# Reading a minibinder's interface with an ACT domain protein

Let's begin on the surface that the binder covers. Our target, an ACT domain-containing protein from the PVC group of bacteria, offers an exposed strand edge, a sheet face lined with alanines and aromatic residues, and a neighbouring helix. Every structure and binding outcome I describe comes from computation, not measurement.

Here is the target: MITAKHCKEVSVRVFNDIGILAQLTRIVADKGVNIRAAAAWVEDGNKGVVRLVTDDNLRAVDALRAHNYAPEEVNSVEVSMEHSPGMLSRVCEKIGNGGVNIQYLYASAPVSDETCLAVLSTDDNDRALVLLNQ

And here is our starting minibinder, 84 residues long: SNKMAVVNIDFVEKDGKLHIESFTFVVKGNPKDIGLVGDEAMELKEEIEGKTLEEVLELLKEFAKDAYEEYKFDVTFNINITKS

The predicted pose of the binder on its target:
Amino acid sequence: MITAKHCKEVSVRVFNDIGILAQLTRIVADKGVNIRAAAAWVEDGNKGVVRLVTDDNLRAVDALRAHNYAPEEVNSVEVSMEHSPGMLSRVCEKIGNGGVNIQYLYASAPVSDETCLAVLSTDDNDRALVLLNQ
Amino acid sequence: SNKMAVVNIDFVEKDGKLHIESFTFVVKGNPKDIGLVGDEAMELKEEIEGKTLEEVLELLKEFAKDAYEEYKFDVTFNINITKS
Repeated sequence: MITAKHCKEVSVRVFNDIGILAQLTRIVADKGVNIRAAAAWVEDGNKGVVRLVTDDNLRAVDALRAHNYAPEEVNSVEVSMEHSPGMLSRVCEKIGNGGVNIQYLYASAPVSDETCLAVLSTDDNDRALVLLNQ
Repeated sequence: SNKMAVVNIDFVEKDGKLHIESFTFVVKGNPKDIGLVGDEAMELKEEIEGKTLEEVLELLKEFAKDAYEEYKFDVTFNINITKS
């Protein structure tokens, strides 16, 4: 079963640095904030992006600002699905068949076998929600 | 250039075996390949749990090779290992 909802990610633009994802997640976790999903990647040149989905974005943002980062919130789509083979392909297919393009997807694979959480950004997040919740 | 995956894995080592503490990944590319590579990353998680470091490195190498050959994805692994 696939369900989707609006999501606000905490986004931090950083210069390329080894271990930056671990560093930022530690800052946030030290404030007792649970991180539900995380990703980091390099964009053009030596710049990188860290994205976090948390259970308390306000506290996460405050913690990151206290460490001299400039976090901002970004709108995306959060997708919950059963942890089974081919589920990410099915999610992407439902969106693509509806004429919506996906810019990126990230996920944290669960330790348990219950559900998988993915975060994705599209060129029409509202329509992606409709397509996924059908 | 636009097709990439980054996989971040935190392991805890116990008795020469690696156990996943966290496994996160990001996939950027065209939508069909994003889904396929994402599903393969989820399978990779299942394959590497409880393996030795040598076995894990071989599986990661194979994943990166296949992703490039089949989809032209550049895969980066970021691995952290702590001792139990």

The binder's second strand pairs with the target's edge through backbone hydrogen bonds. Its first strand lies over the sheet face, and its first helix meets the target's helix and loops. When I say "position", I always mean the binder. Each candidate is made from the best design so far and compared with it.

## The paired strand and its neighbours

We start with F to M at position 25, V to I at position 27 and M to I at position 42. If these enter the binder, binding is predicted to weaken sharply. Both strand positions keep their backbone hydrogen bonds, but position 25 loses the target's L88. On the helix, position 42 trades the target's A109 and C116 for H83 and M87. Hydrophobic packing is rearranged, though I can't blame any one substitution.

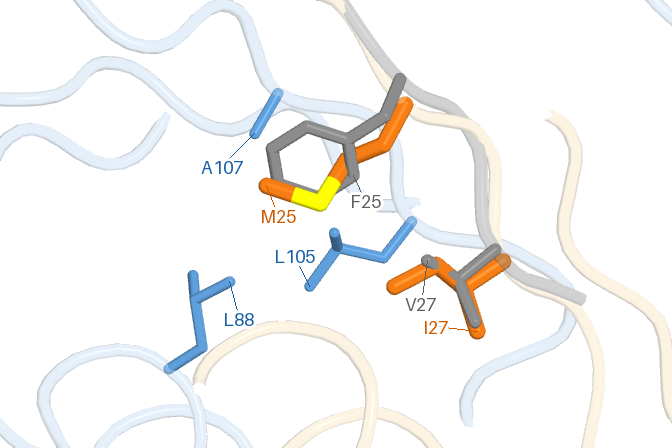
F to M at position 25 and V to I at position 27, with old side chains gray, new ones orange, and target L88, L105 and A107 blue. Here and below, any dashes link polar atoms that lie close in one sampled model; the text follows the consensus of the predictions, so the two can differ.

Next come T to L at position 24, V to L at position 26 and K to D at position 28. If I had to sum up the prediction, it'd be much worse. The original side chains rest against the target's S108, W41, Y106 and Y104. This candidate can't be placed reliably on the target, so we have no new contacts to separate the effects of shape and reversed charge.

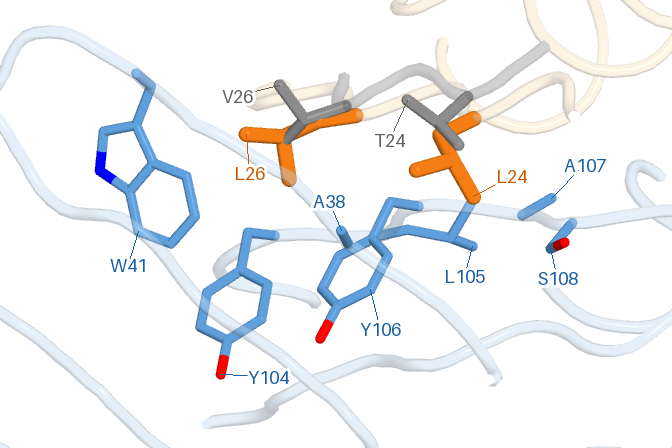
V to L at position 26 and T to L at position 24, near target W41, Y106 and S108.

With V to I at position 26 alone, predicted binding holds steady. Isoleucine keeps the target's W41 and Y106 and also reaches A39 and Y104. Like valine, it is branched near the backbone and suits a strand, but the extra reach brings no clear benefit. Valine stays.

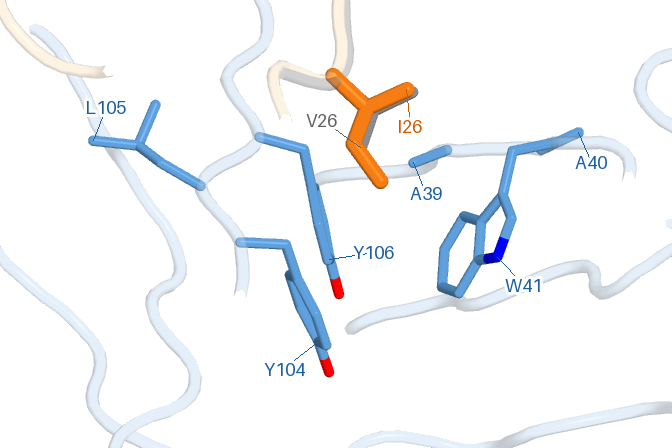
V to I at position 26, among target A39, W41, Y104 and Y106.

F to L at position 25 is expected to lower affinity greatly. The backbone still bonds to the target's A107, but the side chain no longer nestles against L88 and A107. Because this substitution comes alone, it suggests that being hydrophobic isn't enough here, and that the site prefers phenylalanine's broad, flat ring.

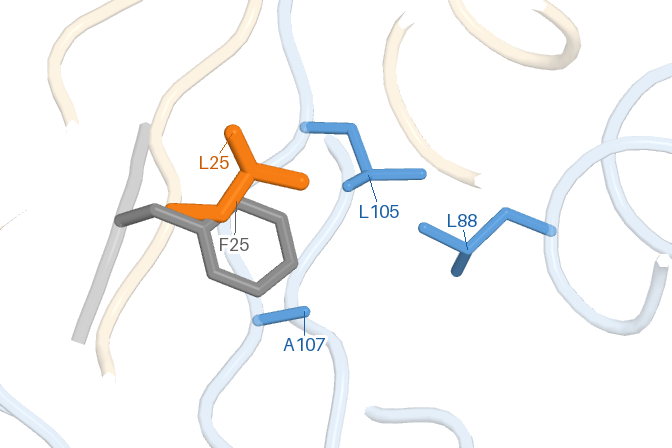
F to L at position 25, beside target L88, L105 and A107.

## Around the rim

If P to K at position 31 is introduced, modelled binding stays about the same. Proline, early in the binder's first helix, touches the target's N101 and I102. Lysine keeps I102, reaches G96 and hydrogen bonds to N101. A bond at the rim competes with water, which may be why it adds little. We keep proline.

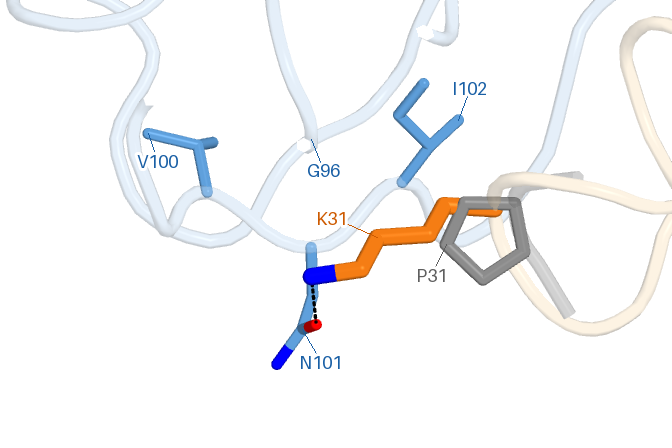
P to K at position 31, with target G96, N101 and I102.

Now take V to F at position 6, N to L at position 8 and T to F at position 24. In short, the computed verdict is far worse. These strand positions originally meet the target's W41, L21 and S108, respectively; afterwards, no dependable arrangement of the complex emerges. The added rings may crowd the sheet face, but that is an inference.

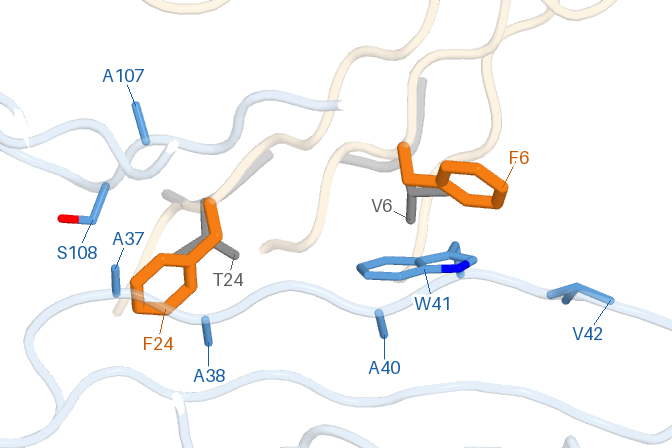
T to F at position 24 and V to F at position 6, near target A38, W41 and S108.

With K to R at position 45, binding is predicted to hold level. Lysine, far along the first helix, leans on the target's A109 and hydrogen bonds to the backbone of P110. Arginine keeps these interactions and the positive charge, adding a bond to the A109 backbone and contact with V111. That isn't enough to displace the starting design.

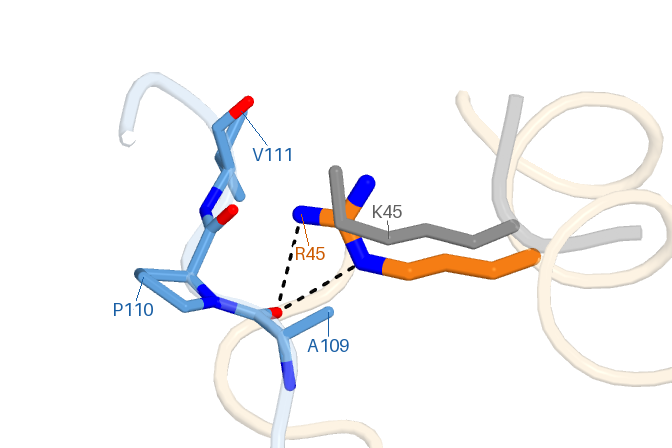
K to R at position 45, beside target A109, P110 and V111.

K to Y at position 45 is expected to raise affinity. Tyrosine, like lysine, touches the target's A109 and bonds to the P110 backbone, while the binder's M42 loses contact with the target's L88. A neutral ring has replaced a flexible, charged chain, but the contacts don't explain the gain. This becomes the best design so far.

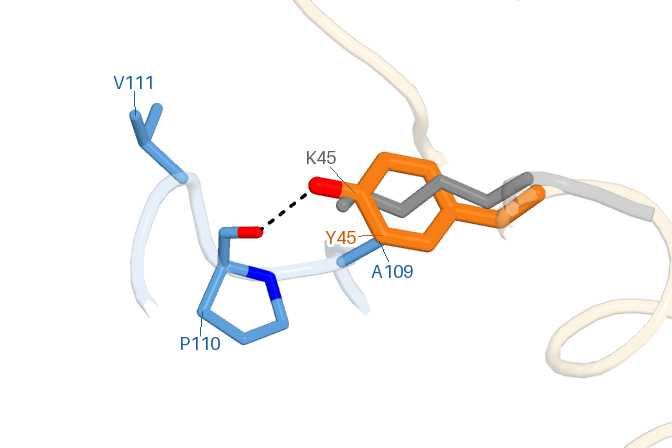
K to Y at position 45, beside target A109, P110 and V111.

## The strand edge and the sheet face

If we introduce F to H at position 25, V to A at position 27 and Y to K at position 45, predicted binding weakens. Backbone pairing survives, but the more polar histidine loses phenylalanine's packing against the target's L88 and A107. Lysine only grazes the target around P110, and the binder's F23 no longer rests against the target's A109. Any of the substitutions could contribute, and none is kept.

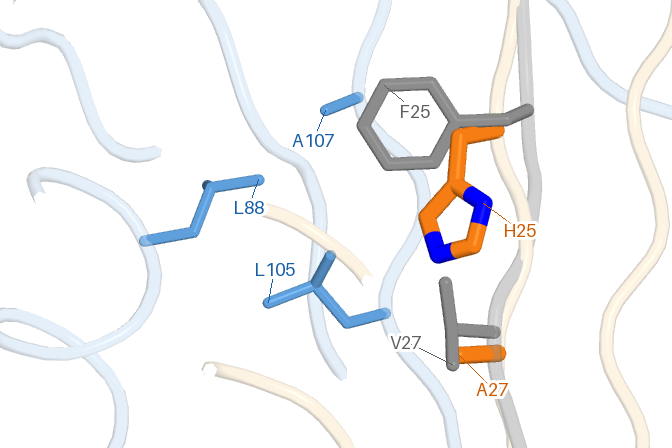
F to H at position 25 and V to A at position 27, with target L88, L105 and A107.

If I had to sum up the prediction for V to L at position 27 in a word, it'd be better. Either residue makes the same backbone hydrogen bond with the target's L105. Elsewhere, the binder's T24 switches from touching the target's S108 to hydrogen bonding with it, position 31 reaches the target's G96, and position 6 eases away from its W41. Perhaps leucine changes how the binder settles. We carry it forward.

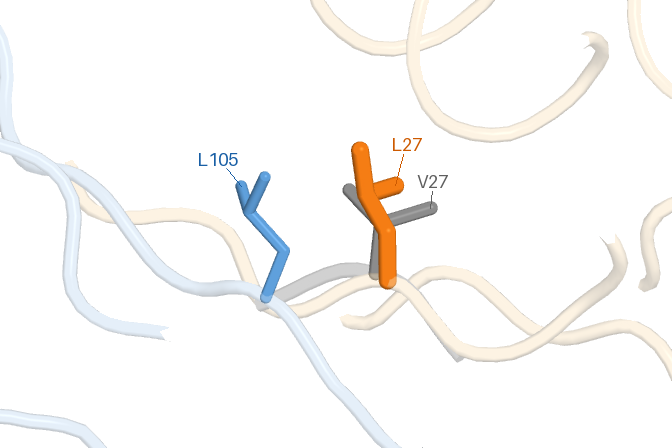
V to L at position 27, opposite target L105.

With T to F at position 24, L to Q at position 36 and G to Y at position 38, modelled binding weakens drastically. Beforehand, threonine bonds to the target's S108, while helix positions 36 and 38 just brush its S89 and L88. Afterwards, the binder's placement is too uncertain to read. There may be no room for the rings, though the causes can't be separated.

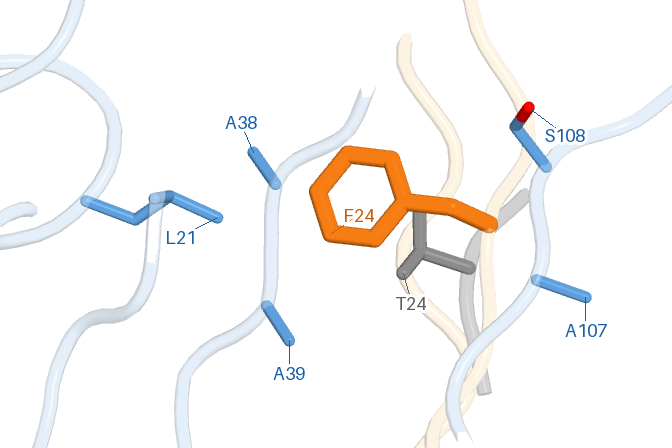
T to F at position 24, near target L21, A38, A39 and S108.

V to N at position 6 is expected to leave affinity intact. Valine, on the first strand, now only skims the target's A40 and W41, whereas asparagine hydrogen bonds to the A40 backbone. That bond may merely repay the cost of taking the amide out of water. Valine remains.

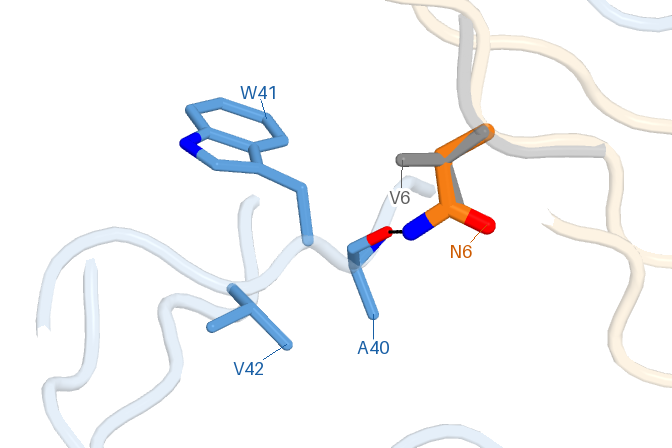
V to N at position 6, beside target A40, W41 and V42.

If L to E at position 27 is introduced, binding is predicted to fall steeply. Leucine pairs with the target's L105, but with glutamate there is no trustworthy bound structure. So the side chain matters even where the contact runs through the backbone. I suspect that a charge sits badly in these hydrophobic surroundings.

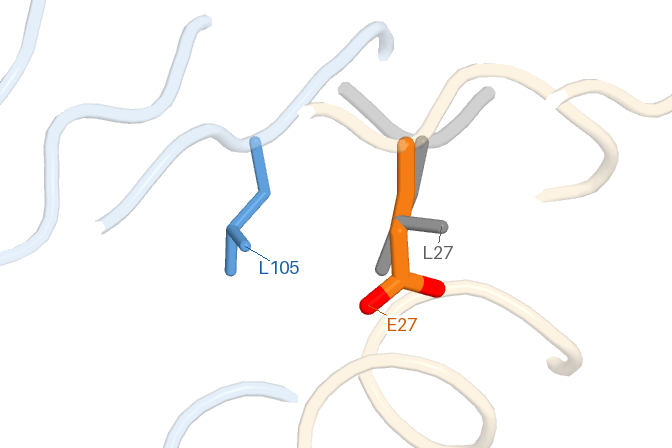
L to E at position 27, opposite target L105.

## The first helix and the strand beside it

Consider D to K at position 39. Put briefly, the prediction is much worse. Aspartate sits at the start of the target's helix, hydrogen bonding to the backbone of L88 and S89 and to the S89 side chain. A helix's first turn exposes amide groups that welcome a negative charge. Lysine loses those bonds and touches the target's P85 instead, and the binder's G35 loses its bond to S89 too. The likely cost is the loss of this helix cap.

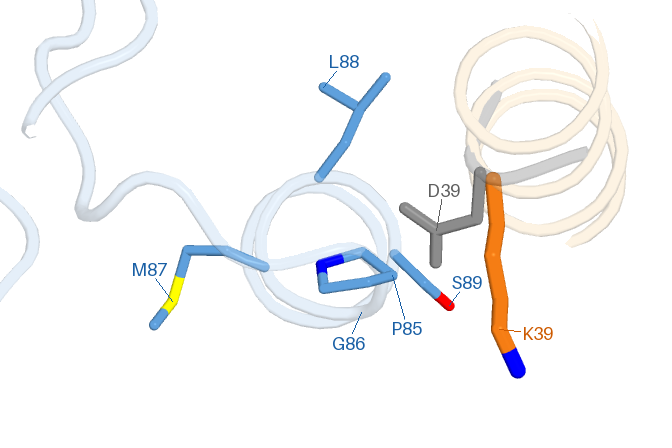
D to K at position 39, with target P85, G86, M87, L88 and S89.

With T to V at position 24, V to M at position 26 and Y to A at position 45, computed binding improves. Position 24 trades its bond to the target's S108 for nonpolar contact with A39. Methionine gives up A39 but stays against the target's W41 and Y106, rings that suit its flexible, sulfur-bearing chain. Alanine surrenders most of tyrosine's contact with the target's A109 and P110.

Meanwhile, positions 6 and 8 regain the target's W41 and L21, and position 39 bonds to its M87 backbone again. A better fit on the sheet may outweigh the lost tyrosine, but the credit belongs to the group. This is now the best design so far.

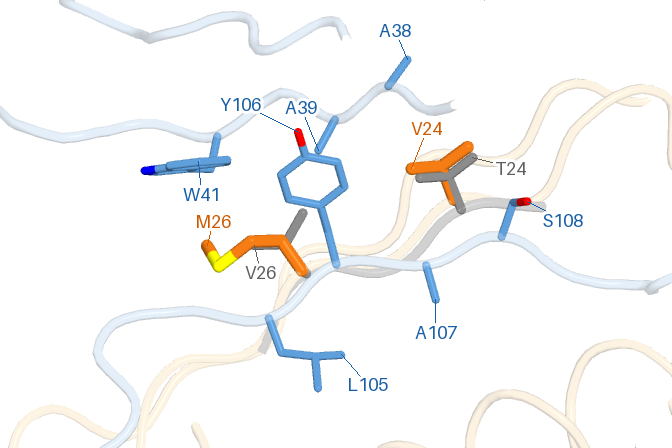
V to M at position 26 and T to V at position 24, near target A39, W41, Y106 and S108.

The combination of V to T at position 24, M to F at position 42 and D to E at position 66 is expected to leave affinity about where it is. Position 24 shifts from the target's A39 to A38. Phenylalanine keeps methionine's contacts with the target's M87, L88 and A109, exchanging S108 for V111 and C116. Position 66, on the second helix, has no lasting contact either way. We don't adopt these substitutions.

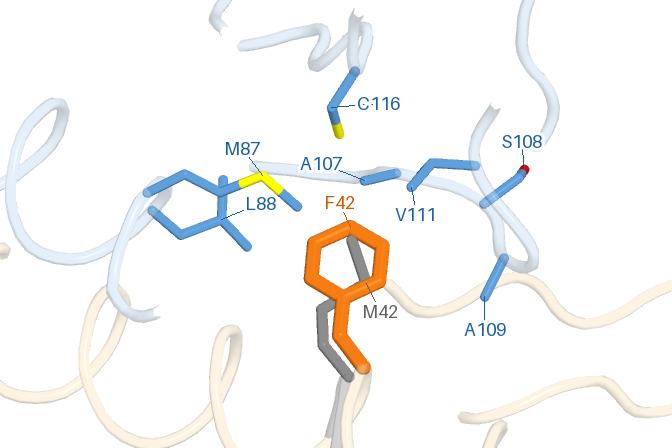
M to F at position 42, among target M87, L88, A109, V111 and C116.

## The whole interface

The best design overall differs from the start by T to V at position 24, V to M at position 26, V to L at position 27 and K to A at position 45. It is predicted to bind far better than the start, and its interface is modelled with confidence.

Here is its sequence: SNKMAVVNIDFVEKDGKLHIESFVFMLKGNPKDIGLVGDEAMELAEEIEGKTLEEVLELLKEFAKDAYEEYKFDVTFNINITKS

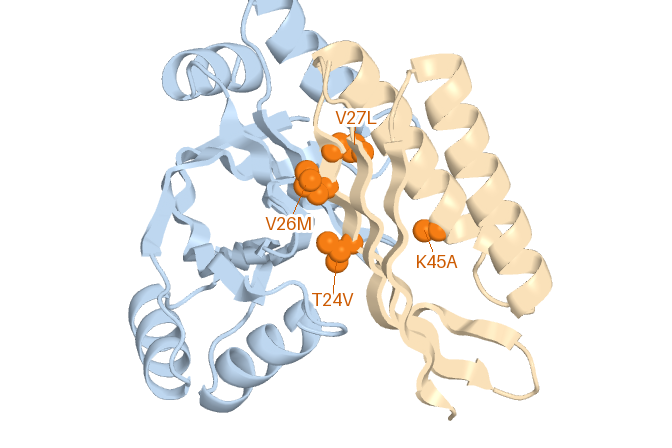
The whole final complex, with the target pale blue, the binder pale orange, and side chains that differ from the start as orange spheres.

So what does this target want? The predictions favor a strand whose backbone at positions 23, 25 and 27 pairs with the target's A109, A107 and L105. They favor phenylalanine at position 25, against the target's L88, and leucine over valine at position 27. On the binder's helix, they favor aspartate at position 39 to cap the target's helix.

Over the sheet face, the favored designs have valine or threonine at position 24, and a hydrophobic side chain such as methionine at position 26 against the target's W41 and Y106. Position 42 appears to accept methionine or phenylalanine. Positions 6, 31 and 45 allow more variety, and added hydrogen bonds there bring no clear predicted gain.

The predictions argue against giving up phenylalanine at position 25, putting a negative charge at position 27, or reversing the charge at position 39. Bulk at position 24 also looks risky, though we only ever see it alongside other substitutions.